Mutating a helical minibinder against a pentapeptide repeat protein

The target is a pentapeptide repeat-containing protein from Cyanobacteriota, possibly just one domain of it. Its binding site consists of a helix near the start of the chain and the loops beside it.

Target sequence: MNTKELLSRYMAGQRDFSNLNLMAVNLRNMNLPGINLSGANLTKANLTRTNLTRANLKGAILSGANLTETSFTRANLTNANLSGTNLEMANLSQASLSGATLPDGIDPGQRSKLVQSH

Starting design, a 65-residue minibinder: NKIKKIIKKLRKDFAQFVLNILYEVDDDDDDDDKKDEVMKFLFGMSQIFQKIMKKLEKLEKEEEQ

Computed backbone of the complex, before any changes:
Amino acid sequence: MNTKELLSRYMAGQRDFSNLNLMAVNLRNMNLPGINLSGANLTKANLTRTNLTRANLKGAILSGANLTETSFTRANLTNANLSGTNLEMANLSQASLSGATLPDGIDPGQRSKLVQSH
Amino acid sequence: NKIKKIIKKLRKDFAQFVLNILYEVDDDDDDDDKKDEVMKFLFGMSQIFQKIMKKLEKLEKEEEQ
């Protein structure tokens, strides 16, 4: 499934895109709140400026994805693989990160600044 | 039931409509302002479409209980 197919289905009301192979997909600047990407392969995806507010990313593979200005506000990233990402450049307000694999260079101080109470 | 079939057809047809426009805009390639205008239009249409679909889904549930 490519970017145009994903977006056209999302705009038509589809929210379940779980377990799809979306490796290197370009979702830059897209508005995808509430999308279900659980278990999806998003390895090296371009998520720059992507709105994933309240997205379900449980168990998703985000290895090497570009997260510059990505919104994960209230997203479920439980057990997600975030290795090799620039996670510090994303908005993680109220996101769930339990069991997630974090990128190297995220220390406890930066993690605190990235997570906000709601 | 007939409402359920209408909902399914409308979603399929709207997805295809959006997809066709996205391919058309991408083939033009160098007009970033045109792409932005088209994306704003599609986003607005999507919001209206989803409101209509929610109303139809409510009618479907009332018919089925």
């Amino acid at each position: 499934m490519n970017t145009k197919e994903l977006l056209s289905r999302y705009m038509a009301g589809q929210r379940d895109f779980s377990n799809l192979n979306l490796m290197a997909v370009n979702l830059r600047n897209m508005n995808l709140p509430g999308i279900n990407l659980s278990g999806a392969n998003l390895t090296k995806a371009n998520l720059t400026r992507t709105n994933l507010t309240r997205a379900n990313l449980k168990g998703a593979i985000l290895s090497g994805a570009n997260l510059t200005e990505t919104s994960f506000t209230r997203a479920n990233l439980t057990n997600a693989n975030l290795s090799g990402t620039n996670l510090e450049m994303a908005n993680l307000s109220q996101a769930s990160l339990s069991g997630a694999t974090l990128p190297d260079g995220i220390d406890p101080g930066q993690r605190s600044k990235l997570v906000q109470s709601h | 039931n007939k409402i359920k079939k209408i909902i399914k057809k409308l979603r399929k047809d709207f997805a295809q409509f959006v997809l066709n426009i996205l391919y058309e805009v991408d083939d033009d390639d160098d007009d970033d302002d045109k792409k932005d205008e088209v994306m704003k239009f599609l986003f607005g249409m999507s919001q209206i479409f989803q409101k209509i679909m929610k109303k139809l889904e409510k009618l479907e549930k009332e018919e089925e209980q």

The target helix presents K4, L7, S8, M11 and A12, with G13 and N29 to N31 in loops. The binder's first helix lays F14, V18, L19 and L22 along it, flanked by R11, Y23 and D26, while its second helix adds L42, F43, S46, F49 and Q50. All structures and outcomes here are computed, with nothing measured in an experiment. Each step mutates the best design so far and is compared with it, and only improvements are carried forward.

Step 1, V18L/L19S, has a strongly negative predicted effect. Binder V18 rests on target S8 and M11, and L19 on target K4 and S8, but the variant cannot be placed reliably. Crowding at 18 or lost nonpolar surface at 19 could be responsible.

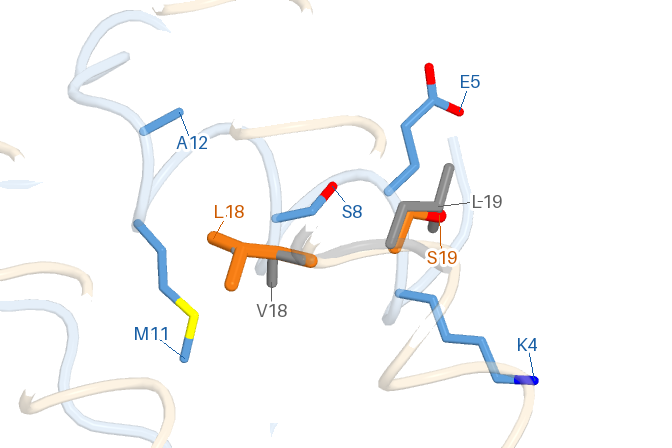
V18L/L19S near target K4, S8 and M11, with old side chains gray, new ones orange and target residues blue. In every panel, a dashed line is a polar contact in that particular model; the text follows the consensus of the predictions, so the two can differ.

In step 2, L22F/L42P is predicted to bind much more weakly. Binder L22 originally covers target K4 and L7, and L42 covers target M11. No dependable complex emerges after the change. Proline may disrupt the second helix, though its effect cannot be separated from that of the ring at 22.

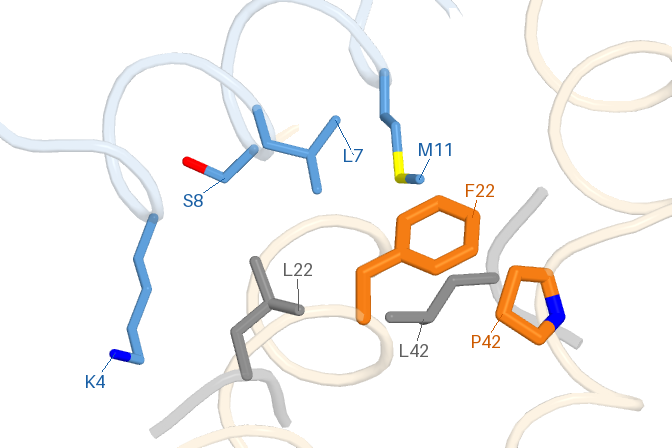
L22F/L42P laid onto the earlier design's pose, beside target K4, L7 and M11.

Step 3 makes V18N/S46T, and the predicted effect is large and negative. Both original residues touch target M11, and binder S46 also hydrogen-bonds to its backbone. The variant's placement is uncertain, but a polar amide at 18 and an extra methyl at 46 could each fit poorly against methionine.

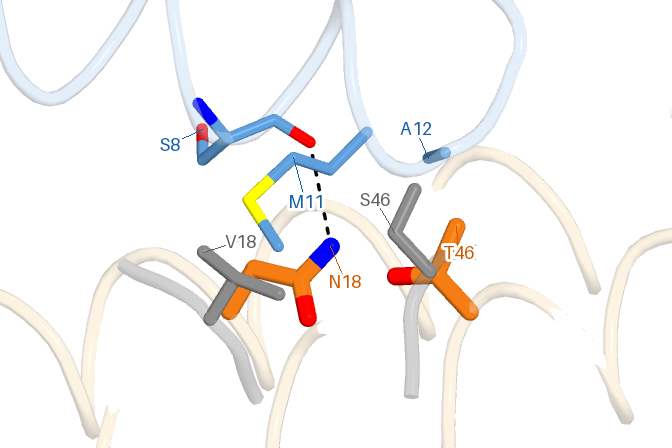
V18N/S46T beside target S8, M11 and A12.

For Y23R/F49E, step 4, the predicted effect is negative. Binder Y23 hydrogen-bonds to target N2 and leans on target K4, whereas arginine only grazes target K4 and E5. Binder L19 also loses target S8. E49 still meets target A12, although a carboxylate is probably a poorer partner for that methyl group than a ring.

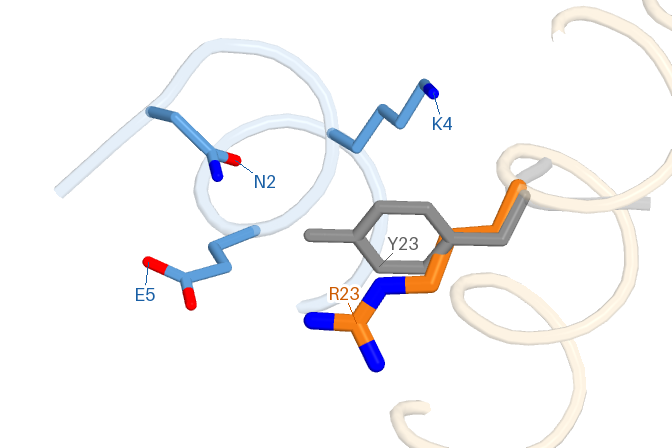
Y23R beside target N2, K4 and E5.

Step 5, F14H/L22F, is predicted to bind far more weakly. Binder F14 lies over target M11 and A12, and histidine is smaller and more polar, while F22 adds bulk where leucine meets target K4 and L7. Without a trustworthy model of the complex, either remains a possible cause.

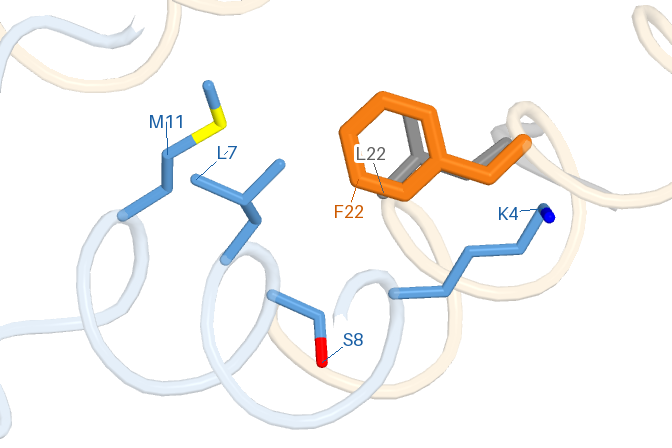
L22F beside target K4, L7, S8 and M11.

With F14G/Q50M in step 6, the predicted effect is strongly negative. Glycine removes the ring covering target M11 and A12 and tends to loosen helices, and methionine gives up glutamine's hydrogen bond to target R15. The variant finds no convincing position on the target.

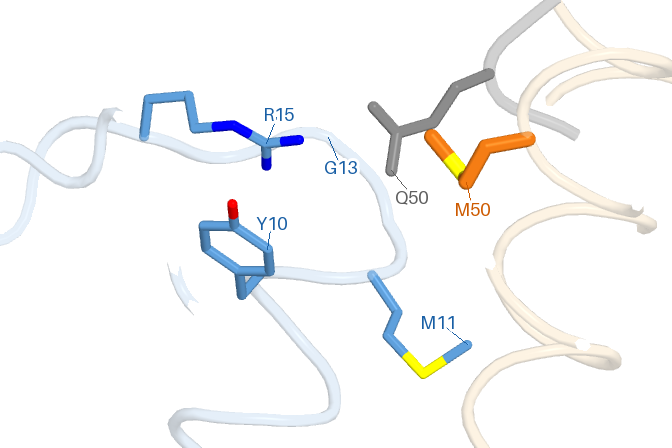
Q50M beside target Y10, M11, G13 and R15.

Step 7 brings R11Q/S46V, which is predicted to bind much more weakly. Binder R11 loses its hydrogen bond to the backbone of target A12. V46 still touches target M11 but has no hydroxyl for its backbone, and binder F14 and V18 both lose contact with that methionine. This suggests a disturbed fit at the center of the site.

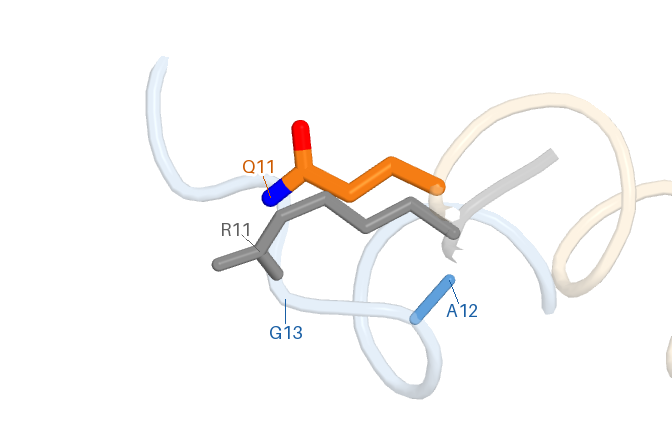
R11Q beside target A12 and G13.

In step 8, L22M/F49Y has a large negative predicted effect. Binder M22 keeps target K4 and L7 and adds target S8. Y49 gains a hydrogen bond to the backbone of target A12 while binder R11 loses its own, so the two may compete. The contacts do not explain so large a drop.

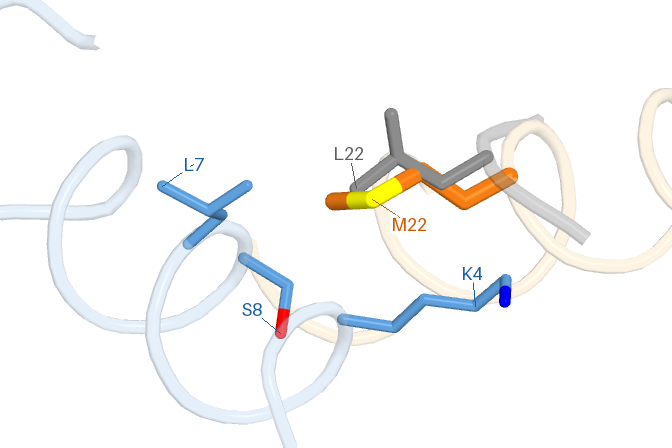
L22M beside target K4, L7 and S8.

Step 9, L22F/F49Y, is predicted to bind far more weakly. There is no reliable structure to show what becomes of the contacts with target K4, L7 and A12. Every replacement of binder L22 has now fared badly, hinting that leucine's shape matters, but each came with another mutation.

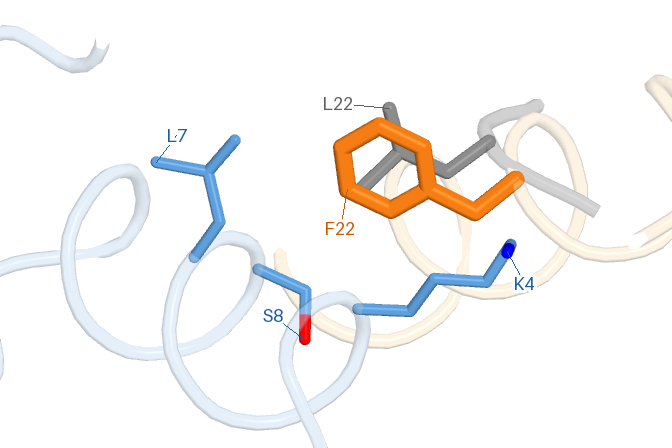
L22F beside target K4, L7 and S8.

For L19E/Q50L in step 10, the predicted effect is about neutral. Binder E19 keeps target K4 but loses target S8, and L50 trades the hydrogen bond to target R15 for glancing contacts. Neither lost interaction seems essential, unless a negative charge near the lysine compensates. The starting design remains the best design so far.

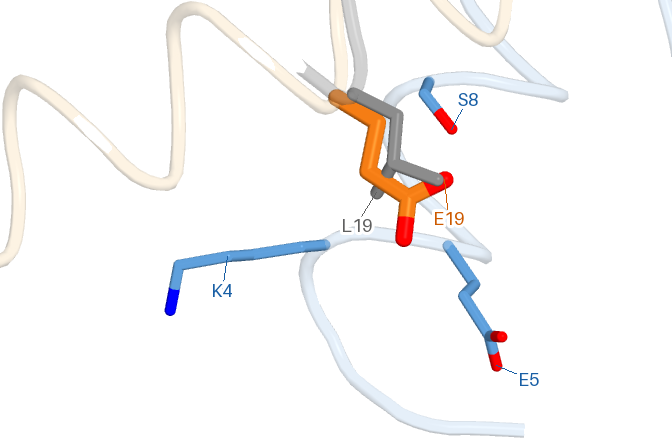
L19E beside target K4, E5 and S8.

Step 11, A15S/F43Y, is predicted to bind more tightly. Binder A15 scarcely reaches the target, whereas serine hydrogen-bonds to target S8. Binder F43 rests on target N31 alone, while tyrosine also meets target L7 and M11 and hydrogen-bonds to the N31 backbone. Each mutation adds a hydroxyl that finds a partner with little change in shape, which plausibly explains the gain. Both are carried forward.

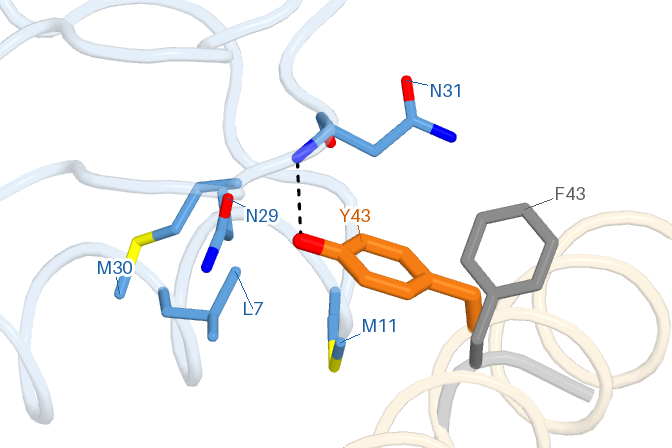
F43Y beside target L7, M11 and N29 to N31.

Step 12 makes F14Y/L42F, with a strongly negative predicted effect. Binder Y14 still covers target M11 and A12, and F42 still meets target M11, but binder V18 loses its contact with that methionine. The larger side chains may overfill the space around it.

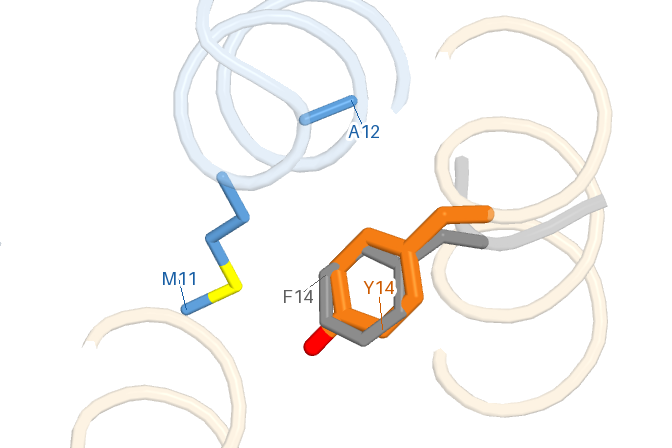
F14Y beside target M11 and A12.

In step 13, M39W/Q50Y is predicted to bind much more weakly. Binder M39 touches target L7, and tryptophan extends to target M11 and M30 as well. Binder Q50 only brushes the target in the best design so far, and tyrosine makes no lasting contact. The hydrogen bond from binder S46 to the backbone of target M11 disappears, perhaps because the added bulk shifts the second helix.

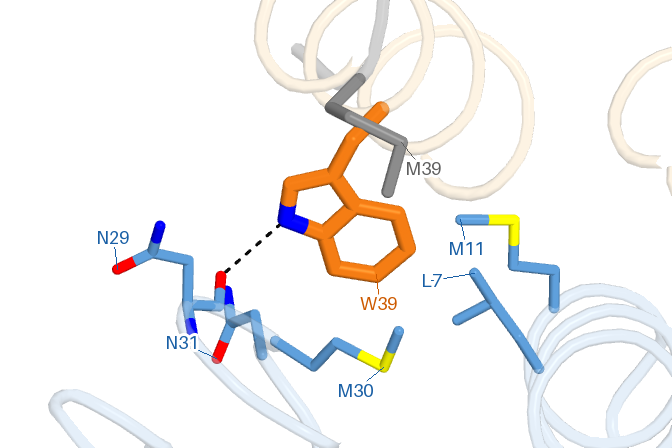
M39W beside target L7, M11 and M30.

The predicted effect of step 14, R11N/Y43F, is large and negative. Binder N11 loses arginine's hydrogen bond to the backbone of target A12. F43 keeps the ring's contacts with target L7, M11 and N31 but cannot bond to the N31 backbone. Although binder Q50 gains contact with target G13, losing one or both bonds appears to outweigh this.

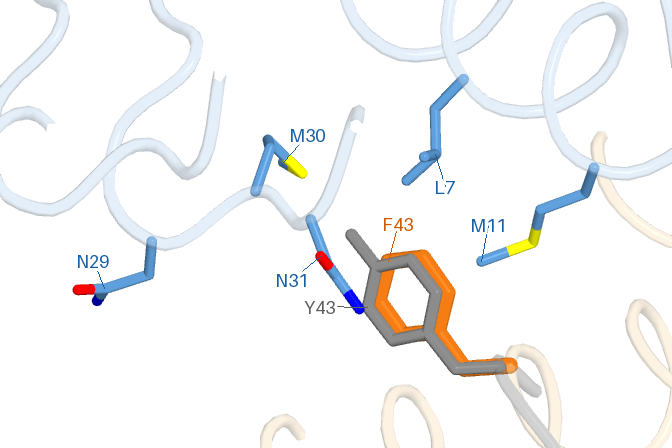
Y43F beside target L7, M11 and N31.

Step 15, F14A/D26S, is predicted to bind far more weakly. Alanine at binder position 14 loses target M11 and hardly reaches target A12. Position 26 only skims target K4 before and after, so the missing ring is the likelier cause.

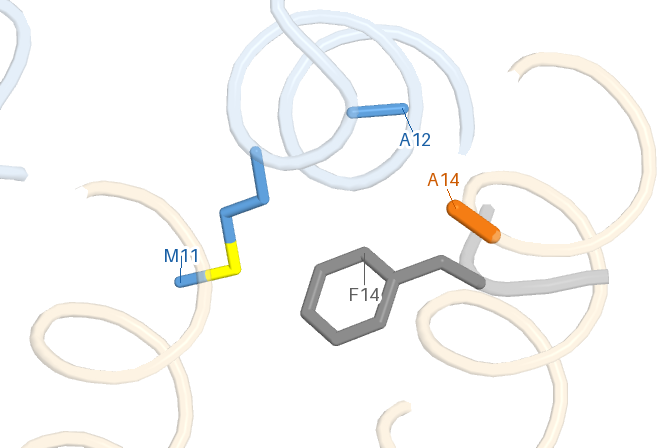
F14A beside target M11 and A12.

In step 16, R11Q/V18I leaves predicted binding about unchanged and is not kept. Binder I18 preserves valine's contacts with target S8 and M11, Q11 loses the bond to the backbone of target A12, and Q50 gains target G13. The arginine's bond thus looks dispensable, which points toward S46V in step 7 and Y43F in step 14 as the costly mutations, though neither is tested alone.

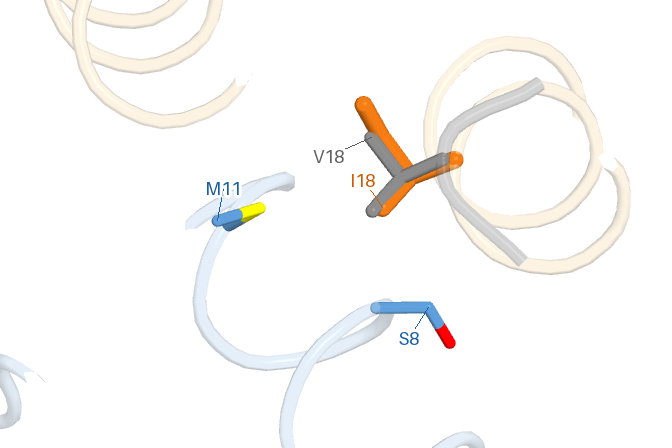
V18I beside target S8 and M11.

With Y23N/Q50N, step 17, the predicted effect is positive. Binder N23 hydrogen-bonds to target K4, which tyrosine merely rests against. N50 bonds to the backbone of target M11, which the longer glutamine hardly touches. Short amides seem to suit these edge positions, even though binder L19 loses target S8. Both mutations join the best design so far.

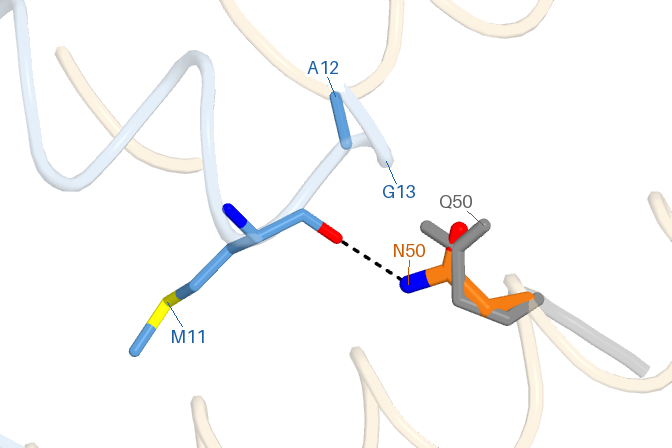
Q50N beside target M11, A12 and G13.

Step 18, D26P/D30T, has a roughly neutral predicted effect and is not retained. In the best design so far, binder D26 forms a salt bridge with target K4. The variant loses this and the bond from binder N23, but the backbone of binder L22 now bonds to the lysine, possibly compensating. Position 30, in the binder's loop, has no stable target contact either way.

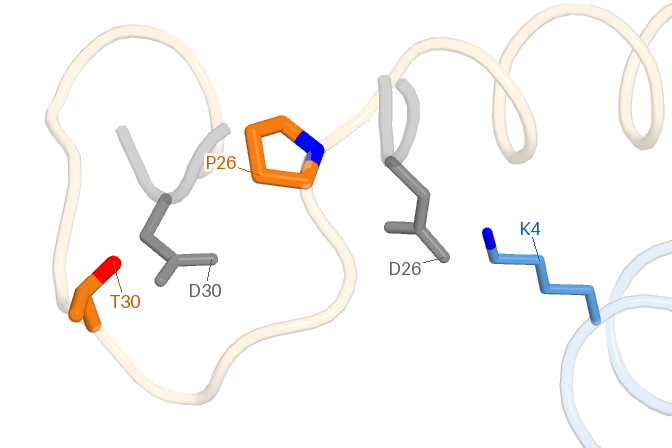
D26P/D30T with target K4.

In step 19, D33E/E37A is predicted to bind about as tightly as before and is not kept. Neither position on the binder's second helix engages the target before or after, consistent with the lack of change.

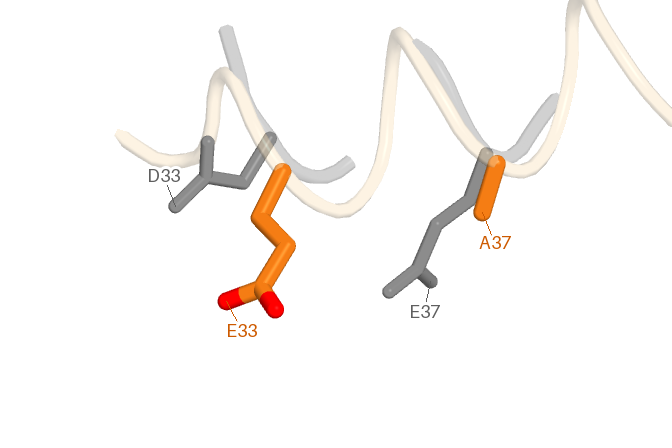
D33E/E37A, with no target residue near enough to draw.

The best design overall comes from step 17. It carries A15S/Y23N/F43Y/Q50N and is predicted to bind more tightly than the start, with a confidently modelled interface.

Final sequence: NKIKKIIKKLRKDFSQFVLNILNEVDDDDDDDDKKDEVMKFLYGMSQIFNKIMKKLEKLEKEEEQ

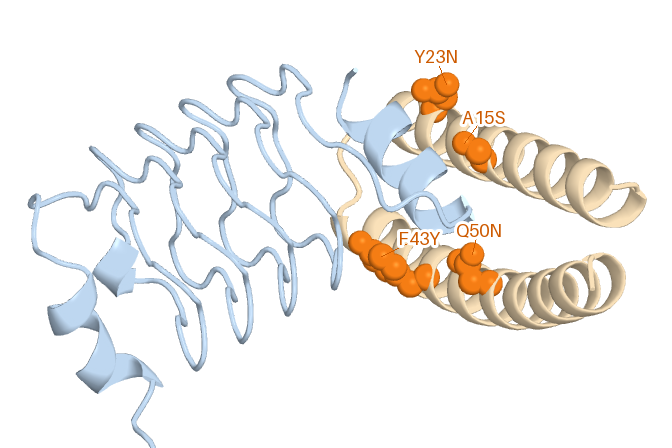
The final complex, with the target pale blue, the binder pale orange and side chains that differ from the start as orange spheres.

The predictions favor a closely fitted nonpolar patch around target L7, M11 and A12. On the binder this means phenylalanine at 14, valine or isoleucine at 18, leucines at 22 and 42, methionine at 39 and phenylalanine at 49. Around that patch they favor uncharged hydrogen-bonding groups: binder S15 to target S8, N23 to target K4, Y43 to the backbone of target N31, and S46 and N50 to the backbone of target M11. Because mutations come in pairs, these individual preferences are inferences.

Binder positions 11, 19 and 26 tolerate some substitutions, and the changes tried at 30, 33 and 37 make little difference. The predictions argue against removing the ring at 14, putting polar groups or proline into the nonpolar patch, and dropping the hydroxyls at 43 and 46. They also disfavor larger aromatic side chains at 14, 22, 39 and 42, even where these reach more of the target.